User: The target is a pyridoxamine 5'-phosphate oxidase family protein from Dongia, possibly a single domain: MAQEVNQDQQQFHEVAADFTDAMLVTLRADGAMHARPMAIAALRPNGETYFATALDSPKVQELEANAEVLVTFQGESQFATLRGPVRVSRDARLIDELWQPDWEVWFPGGRSDPNLCILVVTARDGEFWDRRGAQGVGYRFIDAEARRRGDTSDVPEENHAKVKFGG

The starting binder is a nanobody: EVQLVESGGGLVQPGGSLRLSCTASGMPSDDSIMGWYRQAPGNQRELAATITNEGNTSYADSVKGRFTISRDKNTVYLQMNSLKPEDTAVYYCHLVIFENGILTGSYWGQGTQVTVSS

Structure prediction before any mutation:
């Protein structure tokens, strides 16, 4: 009970940490949703997720109007979602921690590039599905292989959970 | 209250020069990024140049080598040389404020017209 990261958060992290990219979904002031692929700069066990982006990009203006986002992780046999508010950061220590040399393609000024910023997602809640190595088959994946085995069950409970993060 | 005052626009012949300035007042923090965006009729507003309070700069490819951004505390300047008709636009001063490394405000000037025409 005194642990900083509970069991469900650890399981979420085990599913989500192998991803290199996620879809970031933003909500515009007019109610429309926008989504785009983003390279994951880091994902912490408490669900906090980091993306590098351009300060002058439309997504940053959208986040100023509405900071709530959805992040999705979609693989062949594992899936996750998380949601929560975003902060736009230029903290030098955070940039130094996350910086990757290949970012110079988009940020030629390096760590000090005026257009570089880090989106920091504070996870409030999430959900994951993990079918790696289990006989679980999701509702949408009740397929010919599952029917041949006679397996029509959903993903087993231990491979699917809803997760609360501290807020 | 944060306020931006722009000046320096006008009409100039191709090949000419103009210098824009913008002074920010009422800022709650010294940690800021100032810059210039421009918007031609029928187009979206686009970044031209930015500069941090420490002097780090970034330029759009379309203006590199012709425009120079500089900054003295809360006043930002854009020296525009070798102007082309394609540079005709309303130029907006932009200010982004950070407190403890986190974006807390974004502000725009009223815009100043730059027209490059013979």
């Amino acid at each position: 009970m005194a642990q900083e990261v509970n069991q469900d958060q650890q399981q979420f992290h085990e599913v989500a940490a192998d991803f290199t990219d996620a879809m970031l979904v933003t909500l515009r002031a007019d109610g429309a949703m926008h989504a785009r692929p983003m390279a994951i700069a880091a994902l912490r066990p408490n669900g906090e997720t980091y993306f590098a982006t351009a300060l002058d990009s439309p997504k940053v203006q959208e986040l100023e109007a509405n900071a709530e986002v959805l992040v999705t992780f979609q693989g062949e046999s594992q899936f996750a979602t998380l949601r929560g508010p975003v902060r736009v950061s230029r903290d030098a220590r955070l940039i130094d921690e996350l910086w990757q040399p290949d970012w110079e393609v988009w940020f030629p000024g390096g760590r000090s590039d005026p257009n570089l910023c880090i989106l920091v997602v504070t996870a409030r809640d999430g959900e994951f599905w993990d079918r790696r190595g289990a006989q679980g088959v999701g509702y949408r994946f009740i397929d010919a292989e599952a029917r041949r085995r006679g397996d029509t069950s959903d993903v087993p409970e231990e491979n699917h959970a809803k997760v609360k993060f501290g807020g | 209250e944060v306020q931006l005052v722009e000046s320096g626009g006008g009409l100039v012949q191709p090949g000419g020069s103009l210098r824009l300035s913008c002074t920010a007042s009422g800022m709650p923090s010294d940690d800021s990024i100032m810059g210039w965006y421009r918007q031609a009729p029928g187009n979206q507003r686009e970044l031209a140049a930015t500069i941090t309070n420490e002097g780090n700069t970034s330029y759009a490819d379309s203006v590199k080598g012709r425009f120079t951004i500089s900054r003295d505390k809360n006043t930002v300047y854009l020296q525009m040389n070798s102007l082309k008709p394609e540079d005709t636009a309303v130029y907006y001063c932009h200010l982004v404020i950070f407190e403890n490394g986190i974006l807390t405000g974004s502000y725009w000037g009223q815009g100043t017209q730059v027209t490059v025409s013979s």

Where do they meet?

Advisor: Numbering sequentially along each chain, the binder's CDR3 lies along the target's Arg87 to Arg90 and reaches Leu55 and Glu64, while CDR2 meets the target loop around Pro114. All structures and outcomes here are computed, not measured. Each step modifies the template, meaning the best design so far.

User: Is predicted binding lower or higher after swapping the binder's isoleucine 102 to valine and leucine 103 to glutamate?

Advisor: Much lower, with no reliable pose. In the template, Ile102 touches the target's Arg87 and Ser89, and Leu103 rests against Glu64 and Val88. A glutamate there could be repelled by Glu64, though this step cannot separate the swaps.

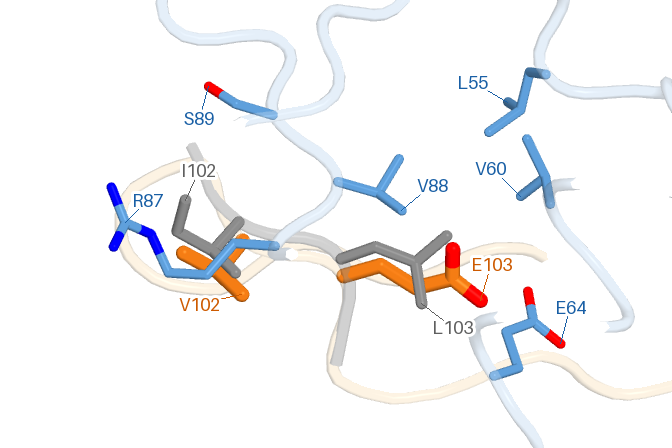
Valine 102 and glutamate 103 overlaid on the template's pose near the target's Glu64, Arg87 and Val88, with old side chains gray, new ones orange and target residues blue. Throughout, dashed lines are the polar contacts of just the one model drawn; a bond that most other predictions lack is treated as absent in the text.

User: What's serine 58 to arginine likely to do to binding?

Advisor: Likely diminish it. In CDR2, Ser58 touches the target's Pro114. Arginine keeps that contact, reaches Asn115 and forms a salt bridge with Asp113. These look favorable, so the contacts don't explain the decline.

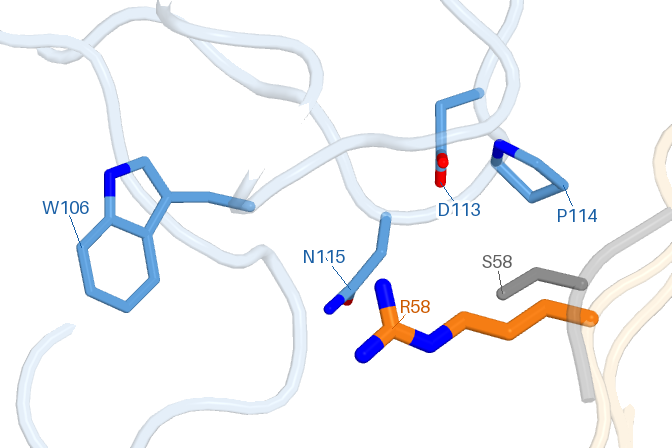
Serine 58 to arginine, with the target's Asp113, Pro114 and Asn115.

User: Is binding lost with phenylalanine 98 to arginine?

Advisor: Yes, predicted binding declines steeply, and no dependable pose emerges. The CDR3 ring lies against the target's Leu55 and Arg90. Arginine would put a charge beside a hydrophobic residue and another positive charge, probably suiting neither.

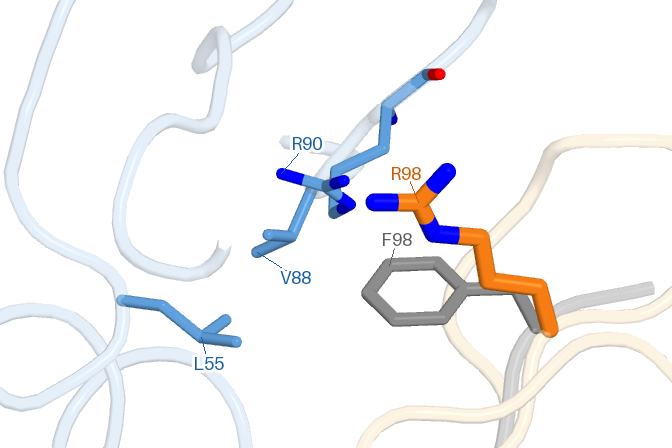
Phenylalanine 98 to arginine, overlaid on the template's pose near the target's Leu55 and Arg90.

User: True or false: with phenylalanine 98 to leucine, the binder no longer binds as well as the template.

Advisor: True, it is predicted to bind far less well. Leucine still touches the target's Arg90 but misses Leu55, and the binder's Gly101 loses its backbone hydrogen bond to Ser89. Hydrophobicity alone seems insufficient without the ring's reach.

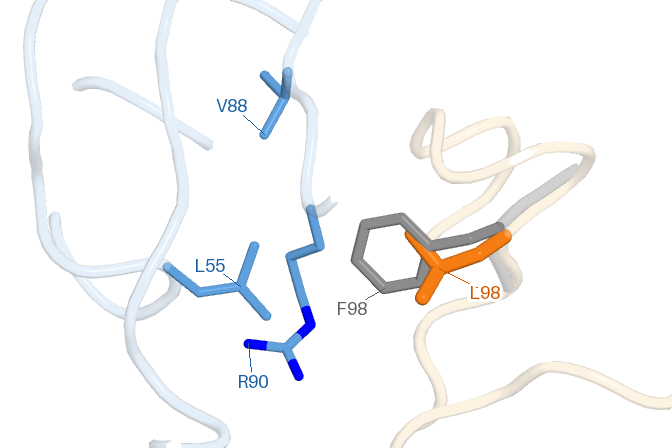
Phenylalanine 98 to leucine, with the target's Leu55, Val88 and Arg90.

User: Is predicted binding lower or higher after isoleucine 33 to valine and threonine 50 to isoleucine?

Advisor: Higher. In CDR1, Ile33 contacts the target's Arg90 and Pro114, whereas valine contacts Leu55 and Arg90. In CDR2, Thr50 only grazes Pro114, while isoleucine settles against it and Asn115. Better nonpolar packing may be the reason, though neither swap can take sole credit. Both enter the template.

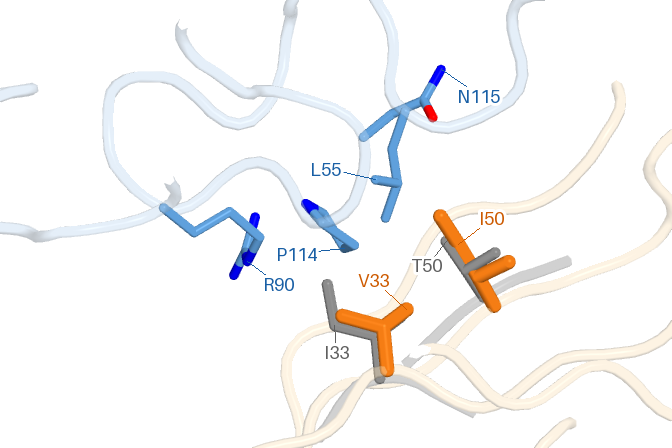
Isoleucine 33 to valine and threonine 50 to isoleucine, with the target's Leu55, Arg90, Pro114 and Asn115.

User: What's valine 33 to glycine likely to do?

Advisor: Likely diminish binding greatly. Without a side chain, the position loses its hold on the target's Leu55 and Arg90, probably leaving a gap. The binder's Ser106 gains a hydrogen bond to Glu64, which evidently doesn't compensate.

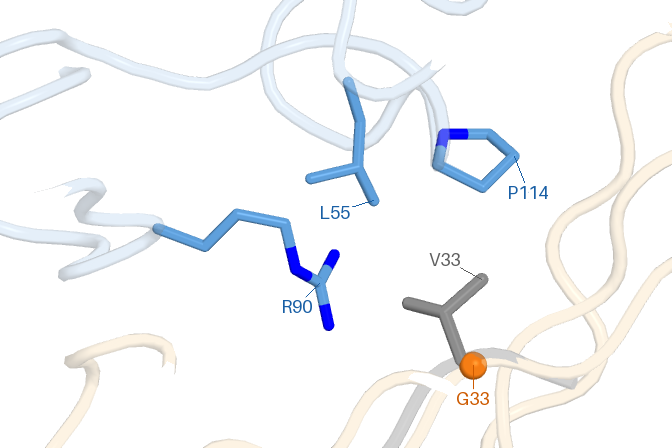
Valine 33 to glycine, with the target's Leu55, Arg90 and Pro114.

User: Is binding lost with glycine 101 to leucine and serine 106 to valine?

Advisor: Yes, predicted binding declines. Leu101 keeps the backbone hydrogen bond to the target's Arg90 and touches Asp91, but drops the bond to Ser89. Val106 leans on Gln61 and Glu64, where serine only brushes Glu64. Meanwhile, the target's Arg90 loses contact with the binder's Val33 and gains salt bridges to its Asp31 and Glu54. Hydrophobic groups may suit these polar patches poorly, but the cause is unresolved.

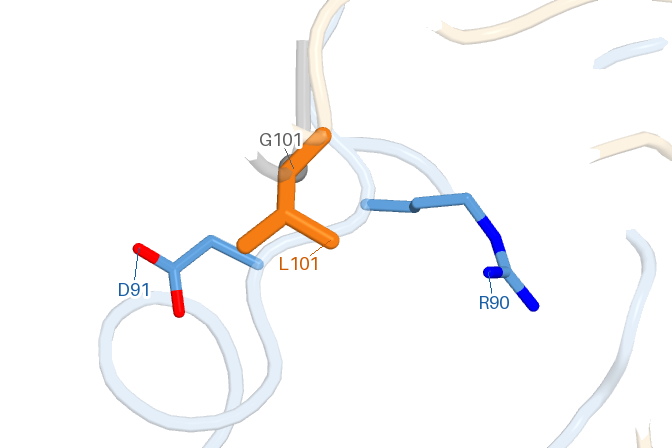
Glycine 101 to leucine, with the target's Arg90 and Asp91.

User: True or false: with serine 58 to proline, the binder no longer binds as well as the template.

Advisor: True, predicted binding is far weaker. Proline still touches the target's Pro114, and the binder's Ser106 gains a hydrogen bond to Glu64, so the contacts offer no explanation. Proline's rigid ring and missing backbone NH may disturb the binder's strand here.

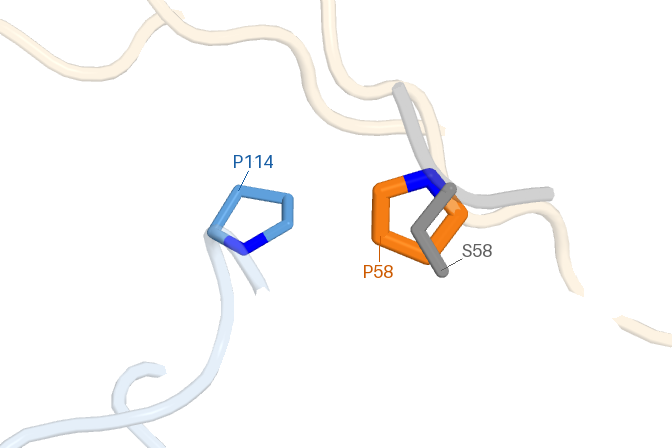
Serine 58 to proline, with the target's Pro114.

User: Is predicted binding lower or higher after isoleucine 102 to valine alone?

Advisor: Neither; essentially the same, and the template keeps isoleucine. Valine stays against the target's Arg87 and gives up Ser89, apparently at little cost. That points to Glu103 as the trouble in the first step, although the template has since changed.

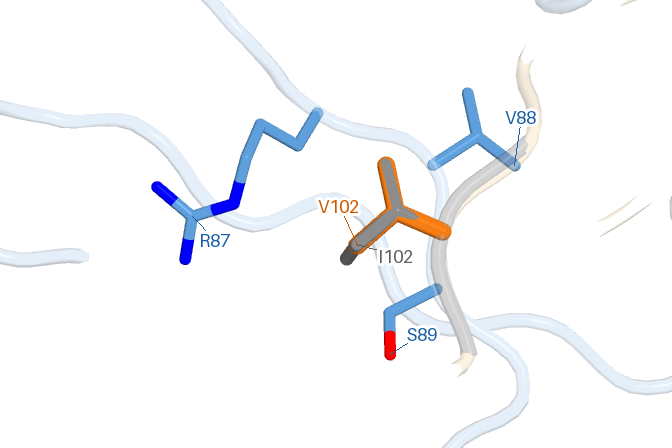
Isoleucine 102 to valine, with the target's Arg87, Val88 and Ser89.

User: What are serine 58 to aspartate and phenylalanine 98 to leucine likely to do?

Advisor: Likely diminish binding. Asp58 keeps contact with the target's Pro114 but brings a negative charge near Asp113, and the binder's Ile50 loses Asn115. Leu98 again touches Arg90 without reaching Leu55. Since that swap is unfavorable alone, the aspartate's share is unclear.

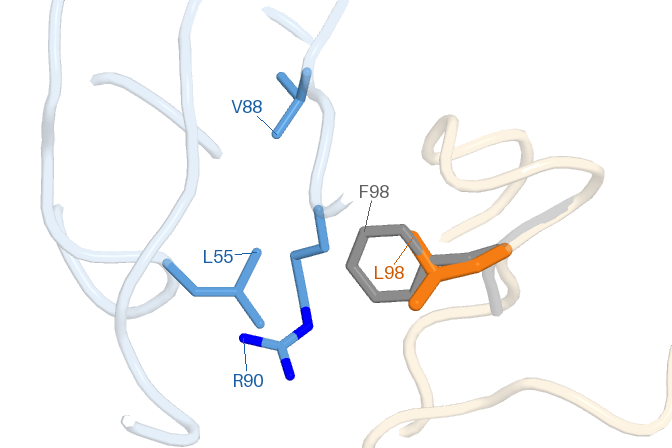
Phenylalanine 98 to leucine, with the target's Leu55, Val88 and Arg90.

User: Is binding lost with threonine 52 to tryptophan and serine 106 to asparagine?

Advisor: Yes, predicted binding falls sharply, with no convincing pose. In the template, Thr52 sits against the target's Pro114 and Ser106 just skims Glu64. Tryptophan may be too bulky beside that proline, but the asparagine cannot be cleared.

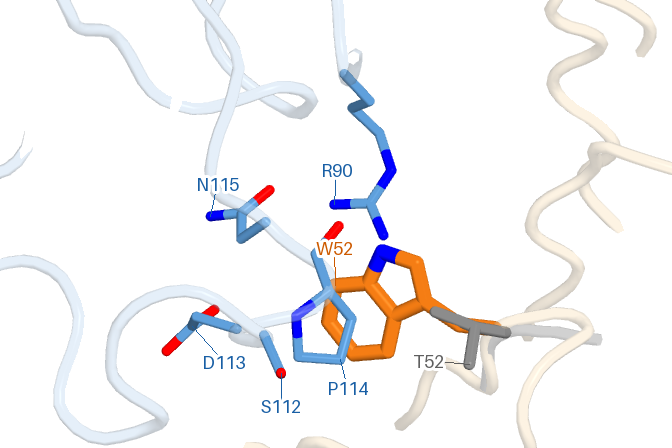
Threonine 52 to tryptophan, overlaid on the template's pose near the target's Arg90 and Ser112 to Asn115.

User: True or false: with glycine 101 to histidine and serine 106 to arginine, the binder no longer binds as well as the template.

Advisor: False; it is predicted to bind better now. His101, like the earlier leucine, keeps the backbone bond to the target's Arg90, loses the one to Ser89 and touches Asp91. Arg106 goes well beyond serine's glancing contact: it lies against Gln61 and Glu64, forms a salt bridge with Glu64 and hydrogen-bonds to the Leu55 backbone. A long, positive side chain plausibly suits that acidic spot, but neither swap is isolated. Both join the template.

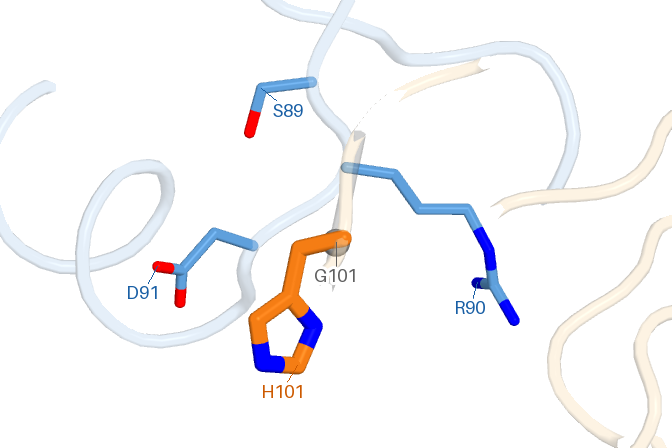
Glycine 101 to histidine, with the target's Ser89, Arg90 and Asp91.

User: Is predicted binding lower or higher after serine 58 to arginine on this template?

Advisor: Higher, so Arg58 is carried forward. Where serine touches only the target's Pro114, arginine again adds Asn115 and the Asp113 salt bridge. This time it also lies against Asp113 and Pro108 and hydrogen-bonds to the backbone of the target's Trp106, while the binder's Tyr37 gains a hydrogen bond to Asp56. The swaps adopted since the earlier attempt may seat the arginine better, so a swap's value can depend on its surroundings.

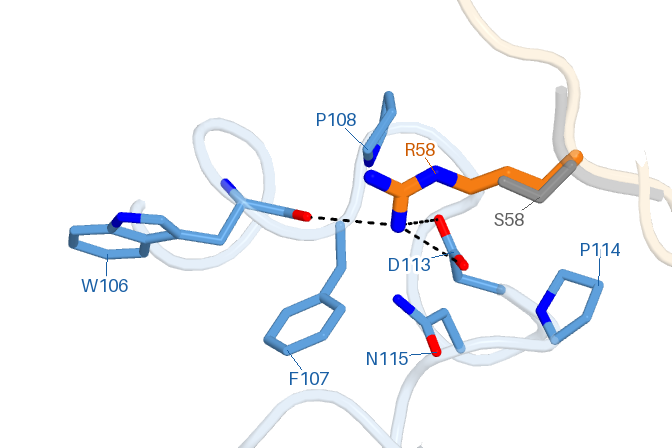
Serine 58 to arginine, with the target's Trp106, Pro108, Asp113, Pro114 and Asn115.

User: What are phenylalanine 98 to serine and isoleucine 102 to threonine likely to do?

Advisor: Likely diminish binding severely. Ser98 makes no lasting contact where the ring meets the target's Leu55 and Arg90. Thr102 loses Ser89 but stays on Arg87 and hydrogen-bonds to it. The binder's Tyr37 and Arg58 also lose their hydrogen bonds to Asp56 and Trp106, respectively. Given the other swaps at 98, the missing ring is the likelier cause.

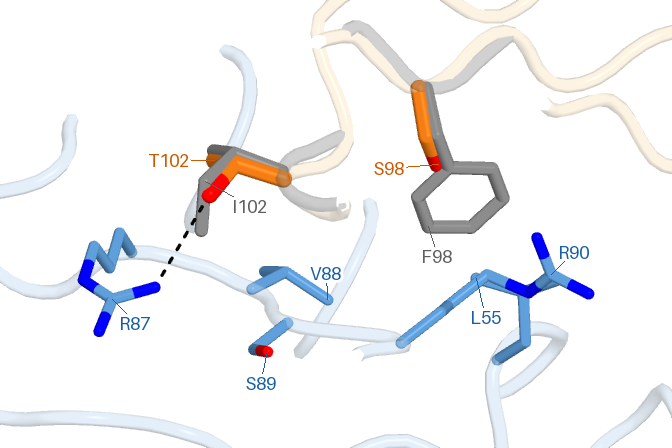
Phenylalanine 98 to serine and isoleucine 102 to threonine, with the target's Leu55 and Arg87 to Arg90.

User: Is binding lost with valine 33 to alanine and valine 96 to leucine?

Advisor: Yes, predicted binding drops a long way. Both valines rest on the target's Leu55. Leu96 keeps that contact, but Ala33 loses it and only brushes Arg90, and the binder's Ile50 lets go of Asn115. As with glycine, position 33 may be too small, though crowding by leucine could contribute.

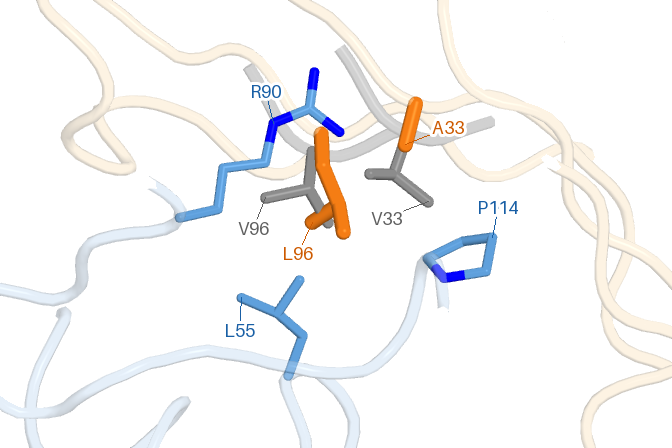
Valine 33 to alanine and valine 96 to leucine, with the target's Leu55, Arg90 and Pro114.

User: Which design comes out best, and what does this target want?

Advisor: The best carries Val33, Ile50, Arg58, His101 and Arg106. It has a confidently modelled interface and is predicted to bind far better than the start: EVQLVESGGGLVQPGGSLRLSCTASGMPSDDSVMGWYRQAPGNQRELAAIITNEGNTRYADSVKGRFTISRDKNTVYLQMNSLKPEDTAVYYCHLVIFENHILTGRYWGQGTQVTVSS

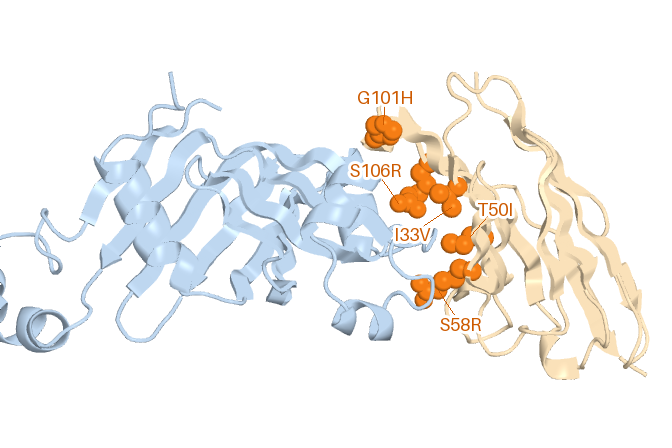
The whole final complex, with the target pale blue, the binder pale orange and side chains that differ from the start as orange spheres.

The predictions favor hydrophobic cover for the target's Leu55 from the binder's Val33, Val96 and especially the ring of Phe98, which also meets Arg90. Beside the target's Pro114, they favor Ile50 and a compact Thr52. The binder's His101 and Leu103 pair through their backbones with the target's Arg90 and Val88, while position 102 accepts isoleucine or valine. The binder's Arg106 and Arg58 complement the target's acidic Glu64 and Asp113, although Arg58 helps only with the other adopted swaps in place.

They disfavor arginine or smaller side chains at the binder's position 98, glycine at 33 and proline at 58. Alanine at 33, tryptophan at 52, aspartate at 58 and glutamate at 103 also look risky, though each appears only alongside another swap.